A glutamate lies on a strand of the target, a DUF2283 domain-containing protein from Thermococcaceae, at a site where it shares the surface with phenylalanine, isoleucine and leucine side chains. A nanobody (VHH) is modelled against this mix of charged and oily groups and altered one candidate at a time. All structures and binding effects here are model predictions, and experiments might show something different.

Target sequence: MERSVRGIQPIDYDPVGDSLFVSVPNRKYEYSIMVGDDLILDFGRIPPGEKQTIVGFELLNASEKFGIDRHLLKNIRRLHAEITIDEKTVKLKLSLVISHRRKERERSKVLEVANLGVPPMVSSINI

Starting nanobody: DVQLVESGGGLVQPGGSLRLSCAASESLLNIPRLAWYRQGPGEQRELVAVIYFNGKIGYADSVKGRFTISRDNAKNMVYLLMSNLRPEDTAVYYCNRRYYDPWGQGTQVTVSS

The predicted pose of the binder on its target:
């Protein structure tokens, strides 16, 4: 019996904080780092892998960043994120597919902030 | 391994006030986000209030203007001051870093005349 993980929504937009939360299914969470003012990176492991990697993130002020009303952000159908961390920067490339009035719309955003101590890595999340 | 312990719940009359406390086992400076959630009888858990390390705060519409979230970094405490309480605020209240992290036992708030 399996269930350390219950009712997970891998894409969870919260209008209370205007935050877009994304989590890799079946991850073992370890800790978070806030990067700049608007990005929280979650670190952990994705079984059966034992290497520490990015297992999720939270993007603040999401409606402003995408120029989309908060109620539309509750309707994300698919999401692709690429996170590139090098010595000087943390870069998030985020693409959303949003359903509205039976039409799908695609929106993309690149966020780039200074790296103040996160180890270099590349990660992608598709949901 | 961060432990979060809720306290301060109780029985209160409508219109009354309570202050809930969330004690963290490590420095709040290492915790980018803390939030209060609640779960009423037969209901799903819902986000009530959130506070971020950078000072950003959010409230659910159902509690805006009545509840105040705050943090005390020196004491490693996050608080939820609840005012003008209503019967629909009756729930077990939880604090958590992330919606998907393991939940504590919570603290019961009962608003009844």
């Amino acid at each position: 019996m399996e269930r350390s993980v219950r009712g997970i929504q891998p894409i969870d937009y919260d209008p209370v904080g205007d935050s877009l939360f994304v989590s890799v299914p079946n991850r073992k969470y370890e800790y978070s780092i806030m990067v700049g003012d608007d990005l929280i990176l979650d670190f952990g492991r994705i079984p059966p892998g034992e290497k520490q990697t990015i297992v999720g993130f939270e993007l603040l002020n999401a409606s402003e960043k995408f120029g989309i009303d908060r109620h539309l952000l509750k309707n994300i159908r698919r999401l692709h994120a690429e996170i590139t961390i090098d010595e000087k920067t943390v870069k998030l490339k985020l693409s959303l597919v949003i359903s509205h009035r039976r039409k799908e719309r695609e929106r993309s955003k690149v966020l780039e902030v200074a790296n103040l101590g996160v180890p270099p890595m590349v990660s992608s999340i598709n949901i | 391994d961060v432990q979060l312990v809720e306290s301060g719940g109780g029985l209160v009359q409508p219109g009354g006030s309570l202050r809930l406390s969330c004690a963290a086992s490590e420095s709040l400076l290492n915790i980018p986000r803390l939030a209060w959630y609640r779960q009423g009888p037969g209901e799903q858990r819902e986000l009530v209030a959130v506070i971020y390390f950078n000072g950003k705060i959010g409230y659910a519409d159902s509690v805006k203007g009545r509840f105040t979230i705050s943090r005390d970094n020196a004491k490693n405490m996050v608080y939820l001051l609840m005012s003008n309480l209503r019967p629909e605020d009756t729930a077990v209240y939880y604090c958590n870093r992330r919606y998907y992290d393991p939940w504590g036992q919570g603290t019961q708030v009962t608003v009844s005349s």

Numbering runs sequentially along each chain, without an antibody scheme. The glutamate is the target's Glu58, and at the start it meets the nanobody's Arg33, Tyr52 and Arg98, one from each of the three CDR loops. Each candidate is compared with the working design, the best found up to that point.

The first candidate has leucine in place of Phe53, in CDR2, and comes out far ahead in the prediction. The phenylalanine has no lasting contact with the target. Leucine just brushes the target's Met34, and the nanobody's Tyr52 now rests against that methionine too. A smaller side chain may help the loop settle, though such modest changes hardly explain so large a gain. This becomes the working design.

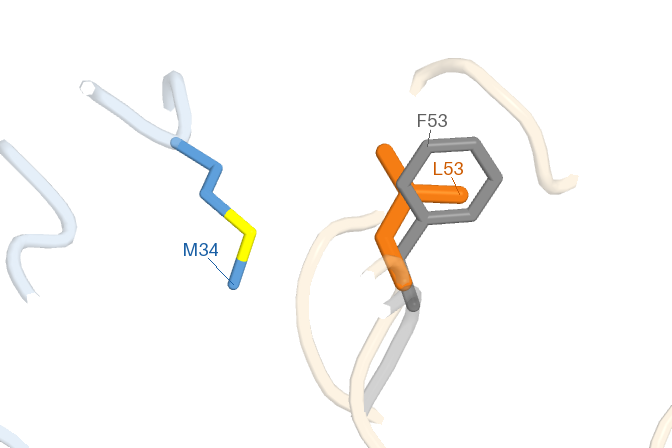
Leucine in place of Phe53 near Met34, with the old side chain gray, the new one orange and the target's residues blue. Each close-up shows one of several predicted models, with close polar atoms joined by dashes; the discussion ignores those that don't recur across predictions.

With leucine in place of Ile31 in CDR1 and glutamate in place of Tyr100 in CDR3, the predicted effect is about neutral. Neither residue at position 31 holds a contact. Glutamate keeps the tyrosine's packing against the target's Ile8 and Tyr29, but loses its contact with Arg27 and its hydrogen bond to Asp42. The nanobody's Arg98 also lets go of the target's Glu58. The working design is unchanged.

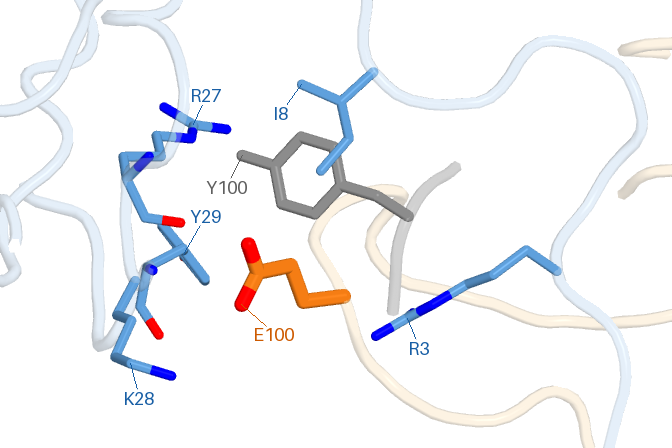
Glutamate in place of Tyr100 near the target's Ile8, Arg27 and Tyr29, with the old binder laid onto the new pose.

Aspartate in place of Tyr100, together with asparagine in place of neighboring Asp101, comes out roughly level in the prediction. The new aspartate forms a salt bridge with the target's Arg27, while position 101 loses touch with Tyr29. The nanobody's Arg98 leaves the target's Glu58 and sits near the like-charged Arg27. Gains and losses may cancel, and neither mutation is kept.

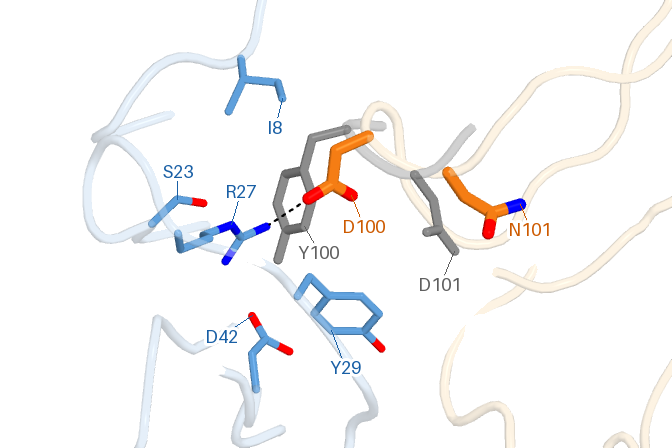
Aspartate in place of Tyr100 and asparagine in place of Asp101, with the target's Ile8, Arg27, Tyr29 and Asp42.

Leucine in place of Arg33, in CDR1, has a strongly negative predicted effect. The arginine lies against the target's Phe21 and forms a salt bridge with Glu58, whereas leucine only grazes Ile40 and Glu58. Several other contacts loosen as well. Arginine probably fits because it offers both a long stem for the ring and a positive tip for the acid, and it stays.

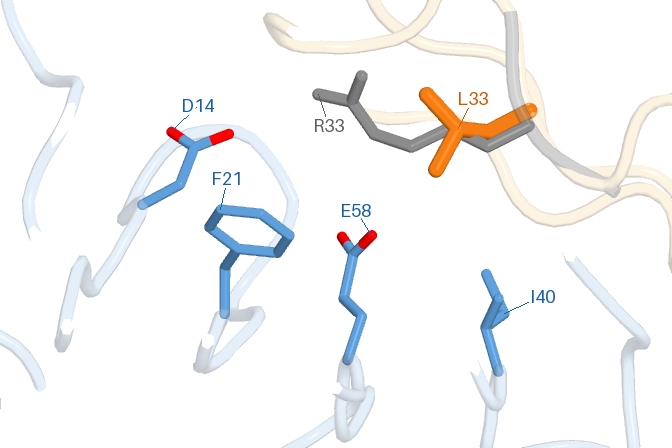
Leucine in place of Arg33, with the target's Phe21, Ile40 and Glu58.

A candidate with leucine in place of Arg97, in CDR3, comes out behind in the prediction. Arginine rests on the target's Tyr29, but leucine finds no stable partner. The pose shifts, and the nanobody's Arg98 and Asp101 lose Tyr29 too. The longer side chain seems to help hold the loop against this ring, so Arg97 remains.

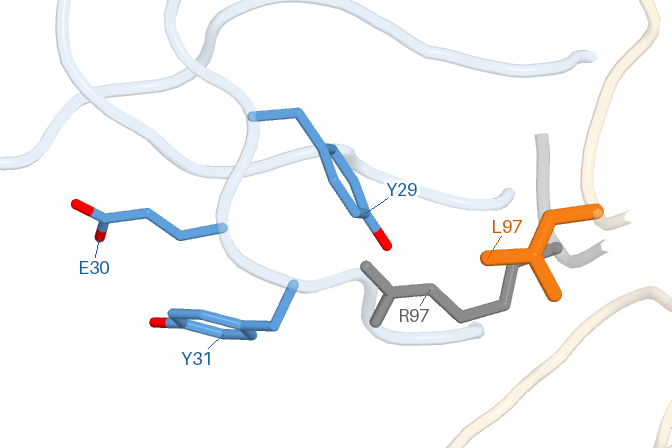
Leucine in place of Arg97 beside the target's Tyr29, Glu30 and Tyr31.

For glutamate in place of Lys56, in CDR2, the prediction is essentially unchanged. Lysine hydrogen-bonds to the target's Asn61 and to the backbone of Gly17. Glutamate keeps only the Asn61 bond and approaches the like-charged Asp38 in a shifted pose. A positive charge therefore appears dispensable here, but the reversal brings no advantage and is not adopted.

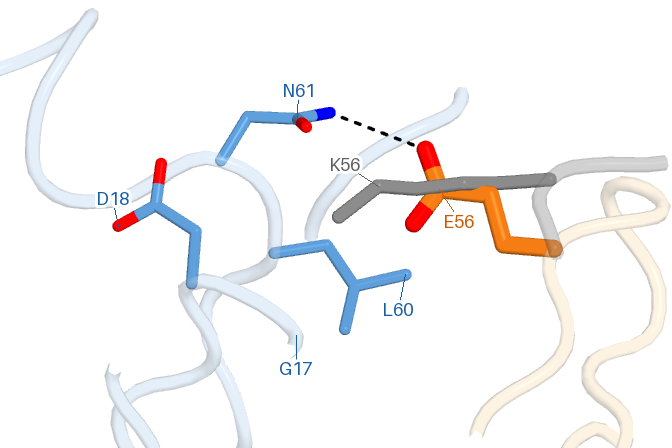
Glutamate in place of Lys56 near the target's Gly17 and Asn61.

Arginine in place of Tyr52, also in CDR2, comes out far behind in the prediction. The tyrosine nestles against the target's Met34, Ile40, Glu58 and Leu60 and hydrogen-bonds to Glu58. With arginine, the complex cannot be placed with confidence. Although arginine could in principle pair with the acid, it is probably a poor substitute for a flat ring among oily side chains. Tyr52 stays.

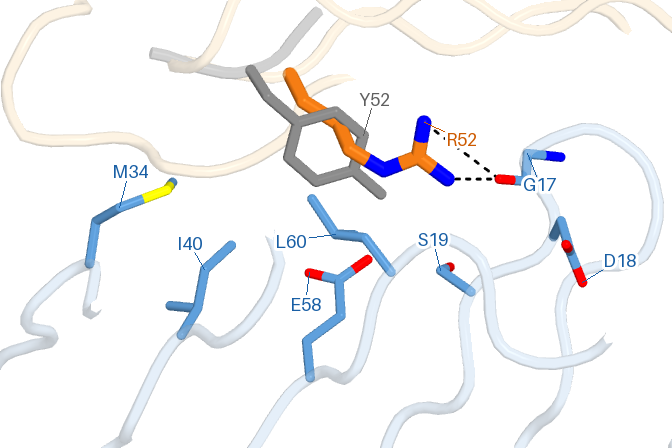
Arginine in place of Tyr52, with the target's Met34, Ile40, Glu58 and Leu60.

The predicted effect of tryptophan in place of the nanobody's Gly58, in CDR2, plus aspartate in place of Arg98, in CDR3, is strongly negative. Glycine only skims the target's Val16, while tryptophan packs against Asp14 and hydrogen-bonds to it. Aspartate gives up the arginine's salt bridges with the target's Asp42 and Glu58 and brings a negative charge close to Asp42. The pose shifts. Repulsion is a plausible cause, but the tryptophan's share cannot be separated, and both are dropped.

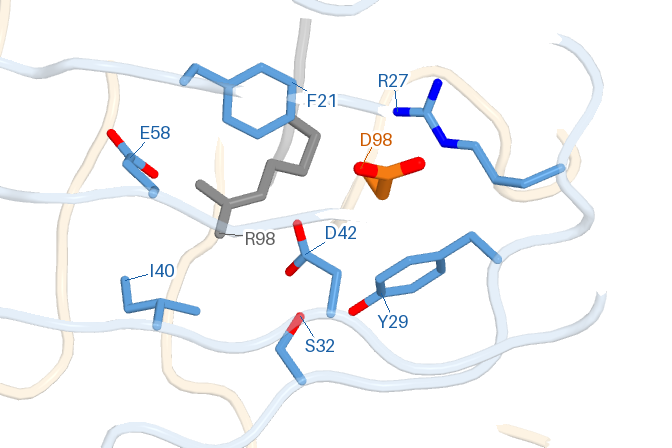
Aspartate in place of Arg98 near the target's Phe21, Tyr29, Asp42 and Glu58.

Leucine in place of Tyr100 comes out behind in the prediction. It packs against the target's Phe21 and Tyr29, but lacks the tyrosine's contacts with Ile8 and Arg27 and cannot hydrogen-bond to Asp42. That acid also trades its salt bridge from the nanobody's Arg98 to Arg33. Since candidates with acids at position 100 hold level, this spot may prefer a polar end group. Leucine is set aside.

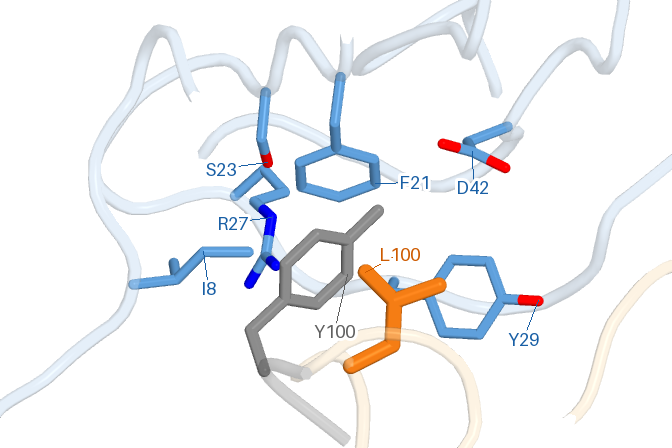
Leucine in place of Tyr100, with the target's Ile8, Phe21, Arg27, Tyr29 and Asp42.

With methionine in place of Arg98, the predicted effect is negative. The arginine lies against the target's Phe21, Tyr29 and Glu58 and forms salt bridges with both Asp42 and Glu58. Methionine makes only glancing contacts, and although the nanobody's Arg33 picks up Asp42, the candidate is not kept. A long, flexible side chain without the charge is apparently not enough.

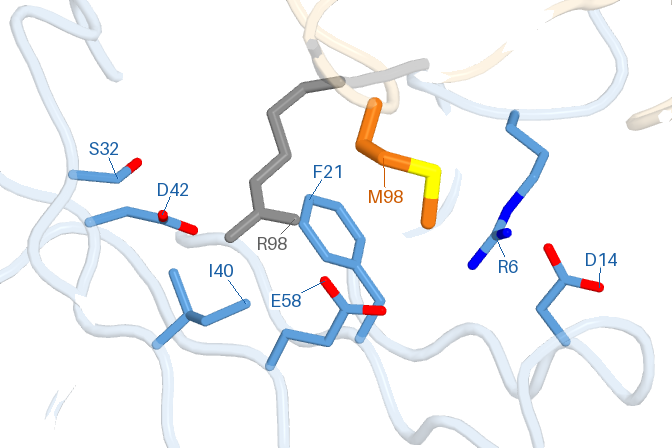
Methionine in place of Arg98 near the target's Phe21, Asp42 and Glu58.

Tyrosine in place of Arg98 comes out behind in the prediction. Its ring keeps contact with the target's Phe21, but the salt bridges disappear, as does the hydrogen bond from the nanobody's Tyr100 to Asp42. Taken with methionine, this suggests that packing alone cannot replace a positive, hydrogen-bonding group on this acidic surface. Arg98 is retained.

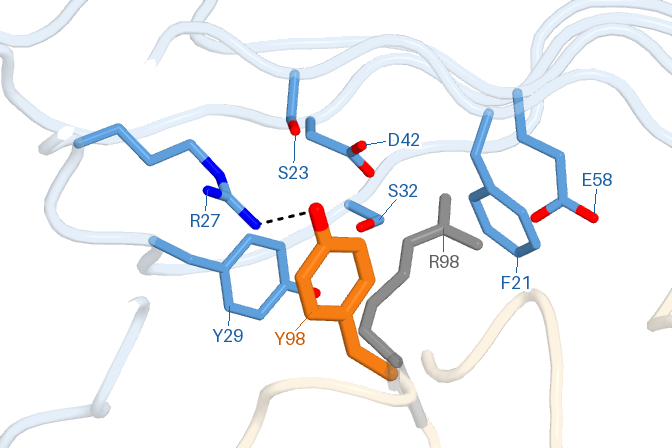
Tyrosine in place of Arg98, with the target's Phe21, Tyr29, Asp42 and Glu58.

Aspartate in place of Tyr99 and glutamate in place of Tyr100, both in CDR3, together have a positive predicted effect. Tyr99 only brushes the target's Arg6, and the aspartate has no lasting contact. Glutamate exchanges the tyrosine's contacts for a salt bridge with the target's Arg27. The nanobody's Arg97 gains a hydrogen bond to Tyr29, and Arg98 gains one to Ser23 while leaving Glu58 and nearing Arg27. The acids may balance this cluster of arginines, but neither earns the credit alone, especially as the same glutamate in an earlier pairing brings no gain. Both enter the working design.

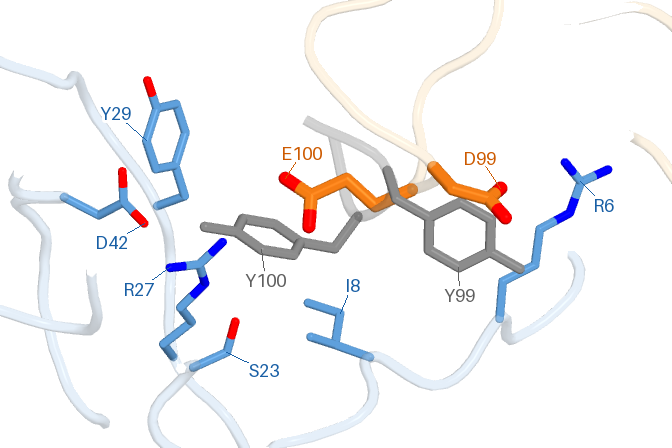
Aspartate in place of Tyr99 and glutamate in place of Tyr100, with the target's Arg6, Ser23, Arg27 and Tyr29.

Phenylalanine in place of Lys56 comes out far behind in the prediction. The ring leans on the target's Gly17 but can make neither of the lysine's hydrogen bonds. Glutamate, which keeps the bond to Asn61, is tolerated at this position, so the likely requirement is hydrogen bonding more than any particular charge. Lysine stays.

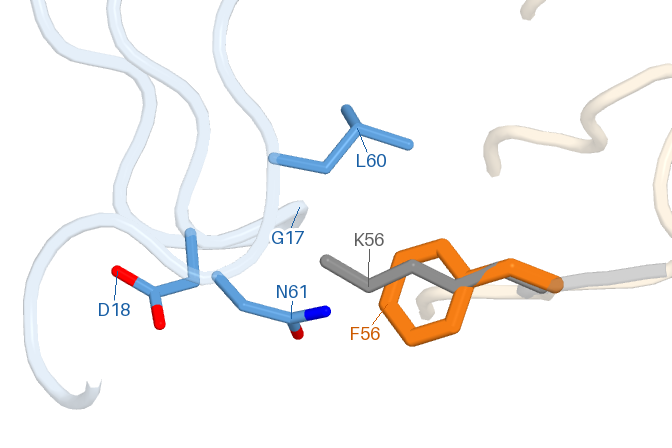
Phenylalanine in place of Lys56 near the target's Gly17 and Asn61.

Methionine in place of the nanobody's Leu34, in CDR1, has little predicted effect. Neither side chain keeps contact with the target, so a swap between similar oily residues may matter little. A backbone hydrogen bond appears between the nanobody's Asn30 and the target's Ser32, with no evident benefit, and the mutation is not carried forward.

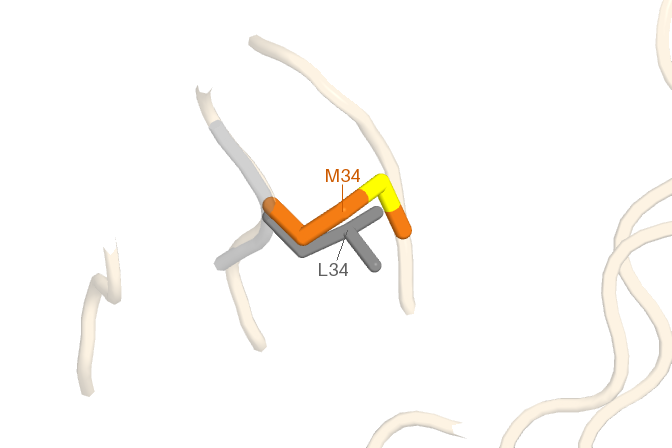
Methionine in place of the nanobody's Leu34, with no target residue close enough to be drawn.

A candidate with tyrosine in place of Asp101, in CDR3, comes out about even in the prediction. Aspartate grazes the target's Arg6, and tyrosine instead grazes Tyr29. The nanobody's Arg97 gains a hydrogen bond to the target's Ser32 but stops packing on Tyr29, and Arg98 forms a salt bridge with Asp12. Position 101 looks peripheral, and the working design keeps its aspartate.

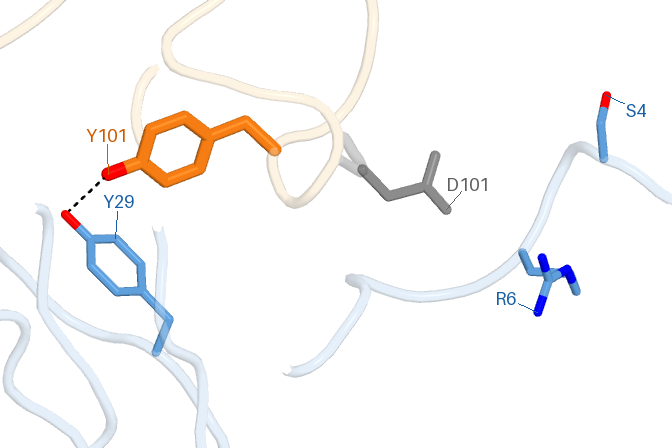
Tyrosine in place of Asp101 near the target's Ser4, Arg6 and Tyr29.

Proline in place of the nanobody's Gly58 comes out ahead in the prediction. Where glycine only skims the target's Val16, the proline ring sits against both Val16 and Gly17. It probably supplies a compact nonpolar surface for this target loop, and it may also stiffen the nanobody's backbone. Proline joins the working design.

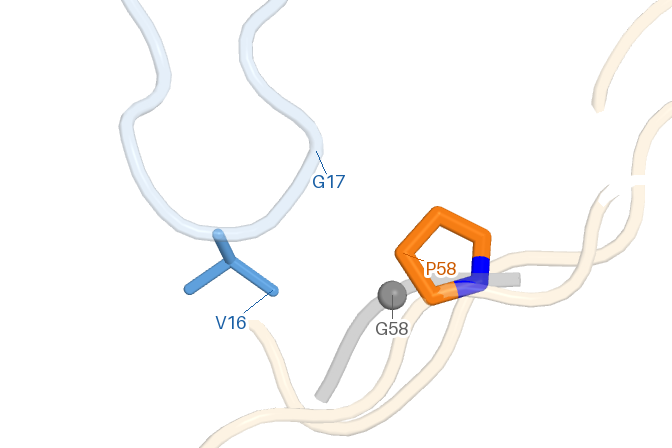
Proline in place of the nanobody's Gly58, with the target's Val16 and Gly17.

With glutamate in place of Tyr52, the predicted effect is strongly negative. In the working design the tyrosine hydrogen-bonds to the target's Ser19 and Glu58 while resting against Met34, Ile40 and Leu60. Glutamate leaves no reliable pose. It would face another acid, but arginine fares badly too, so losing the ring and its hydroxyl is the likelier shared cause. Tyrosine remains.

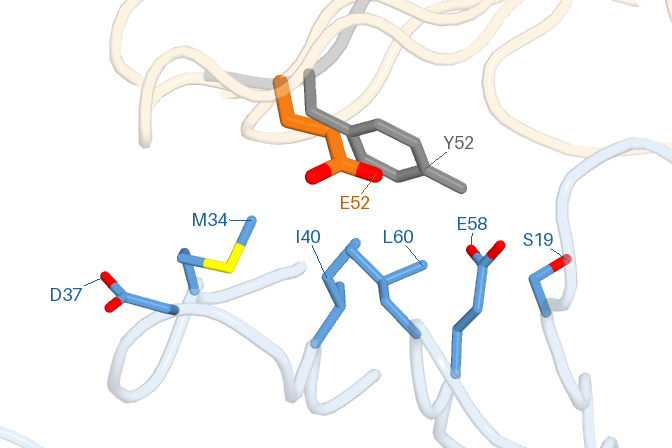
Glutamate in place of Tyr52, with the target's Ser19, Met34, Ile40, Glu58 and Leu60.

Methionine in place of Asn54, in CDR2, comes out far behind in the prediction. Asparagine touches the target's Met34 and hydrogen-bonds to the backbone of Asp37. Methionine packs against both residues but loses the hydrogen bond, which suggests that this short polar link is worth more than added bulk. The mutation is dropped.

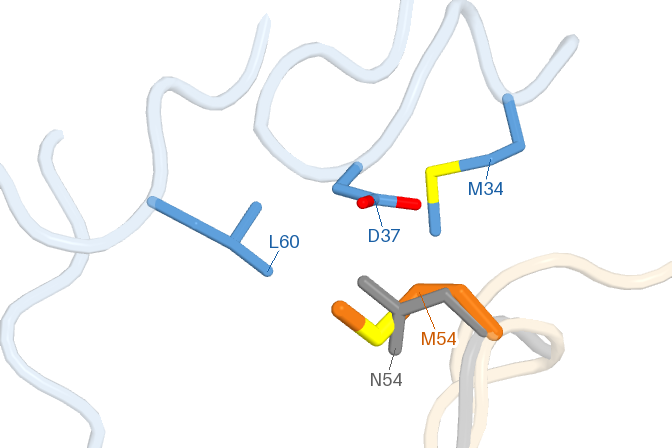
Methionine in place of Asn54 near the target's Met34 and Asp37.

The best design overall has leucine in place of Phe53, proline in place of Gly58, aspartate in place of Tyr99 and glutamate in place of Tyr100. It comes out far ahead of the starting nanobody in the prediction, and its interface is modelled with confidence.

Final nanobody: DVQLVESGGGLVQPGGSLRLSCAASESLLNIPRLAWYRQGPGEQRELVAVIYLNGKIPYADSVKGRFTISRDNAKNMVYLLMSNLRPEDTAVYYCNRRDEDPWGQGTQVTVSS

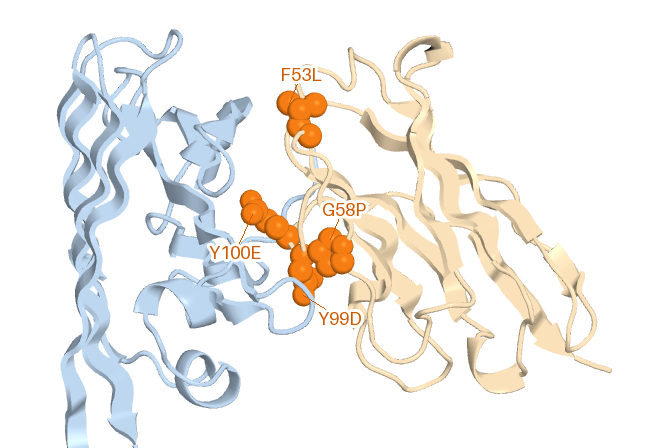
The whole final complex, with the target pale blue, the binder pale orange and the side chains that differ from the start as orange spheres.

Against this target, the predictions favor a binder that answers both the charged and the oily parts of the site. Nanobody Tyr52 supplies a ring for the target's Met34, Ile40 and Leu60 and a hydroxyl for Ser19 and Glu58. Nanobody Arg33 lies against Phe21 and pairs with Asp14 and Glu58. In CDR3, arginines are preferred at positions 97 and 98, the first finally meeting the target's Tyr29 and Asp42 and the second Phe21 and Ser23.

Around this core, the predictions favor hydrogen-bonding side chains at binder positions 54 and 56, leucine over phenylalanine at 53, and proline at 58 against the target's Val16 and Gly17. Acids at 99 and 100 are favored as a pair, with the latter reaching the target's Arg27. They argue against a charged residue at 52, against uncharged replacements for the three arginines, and against purely nonpolar side chains at 54, 56 or 100.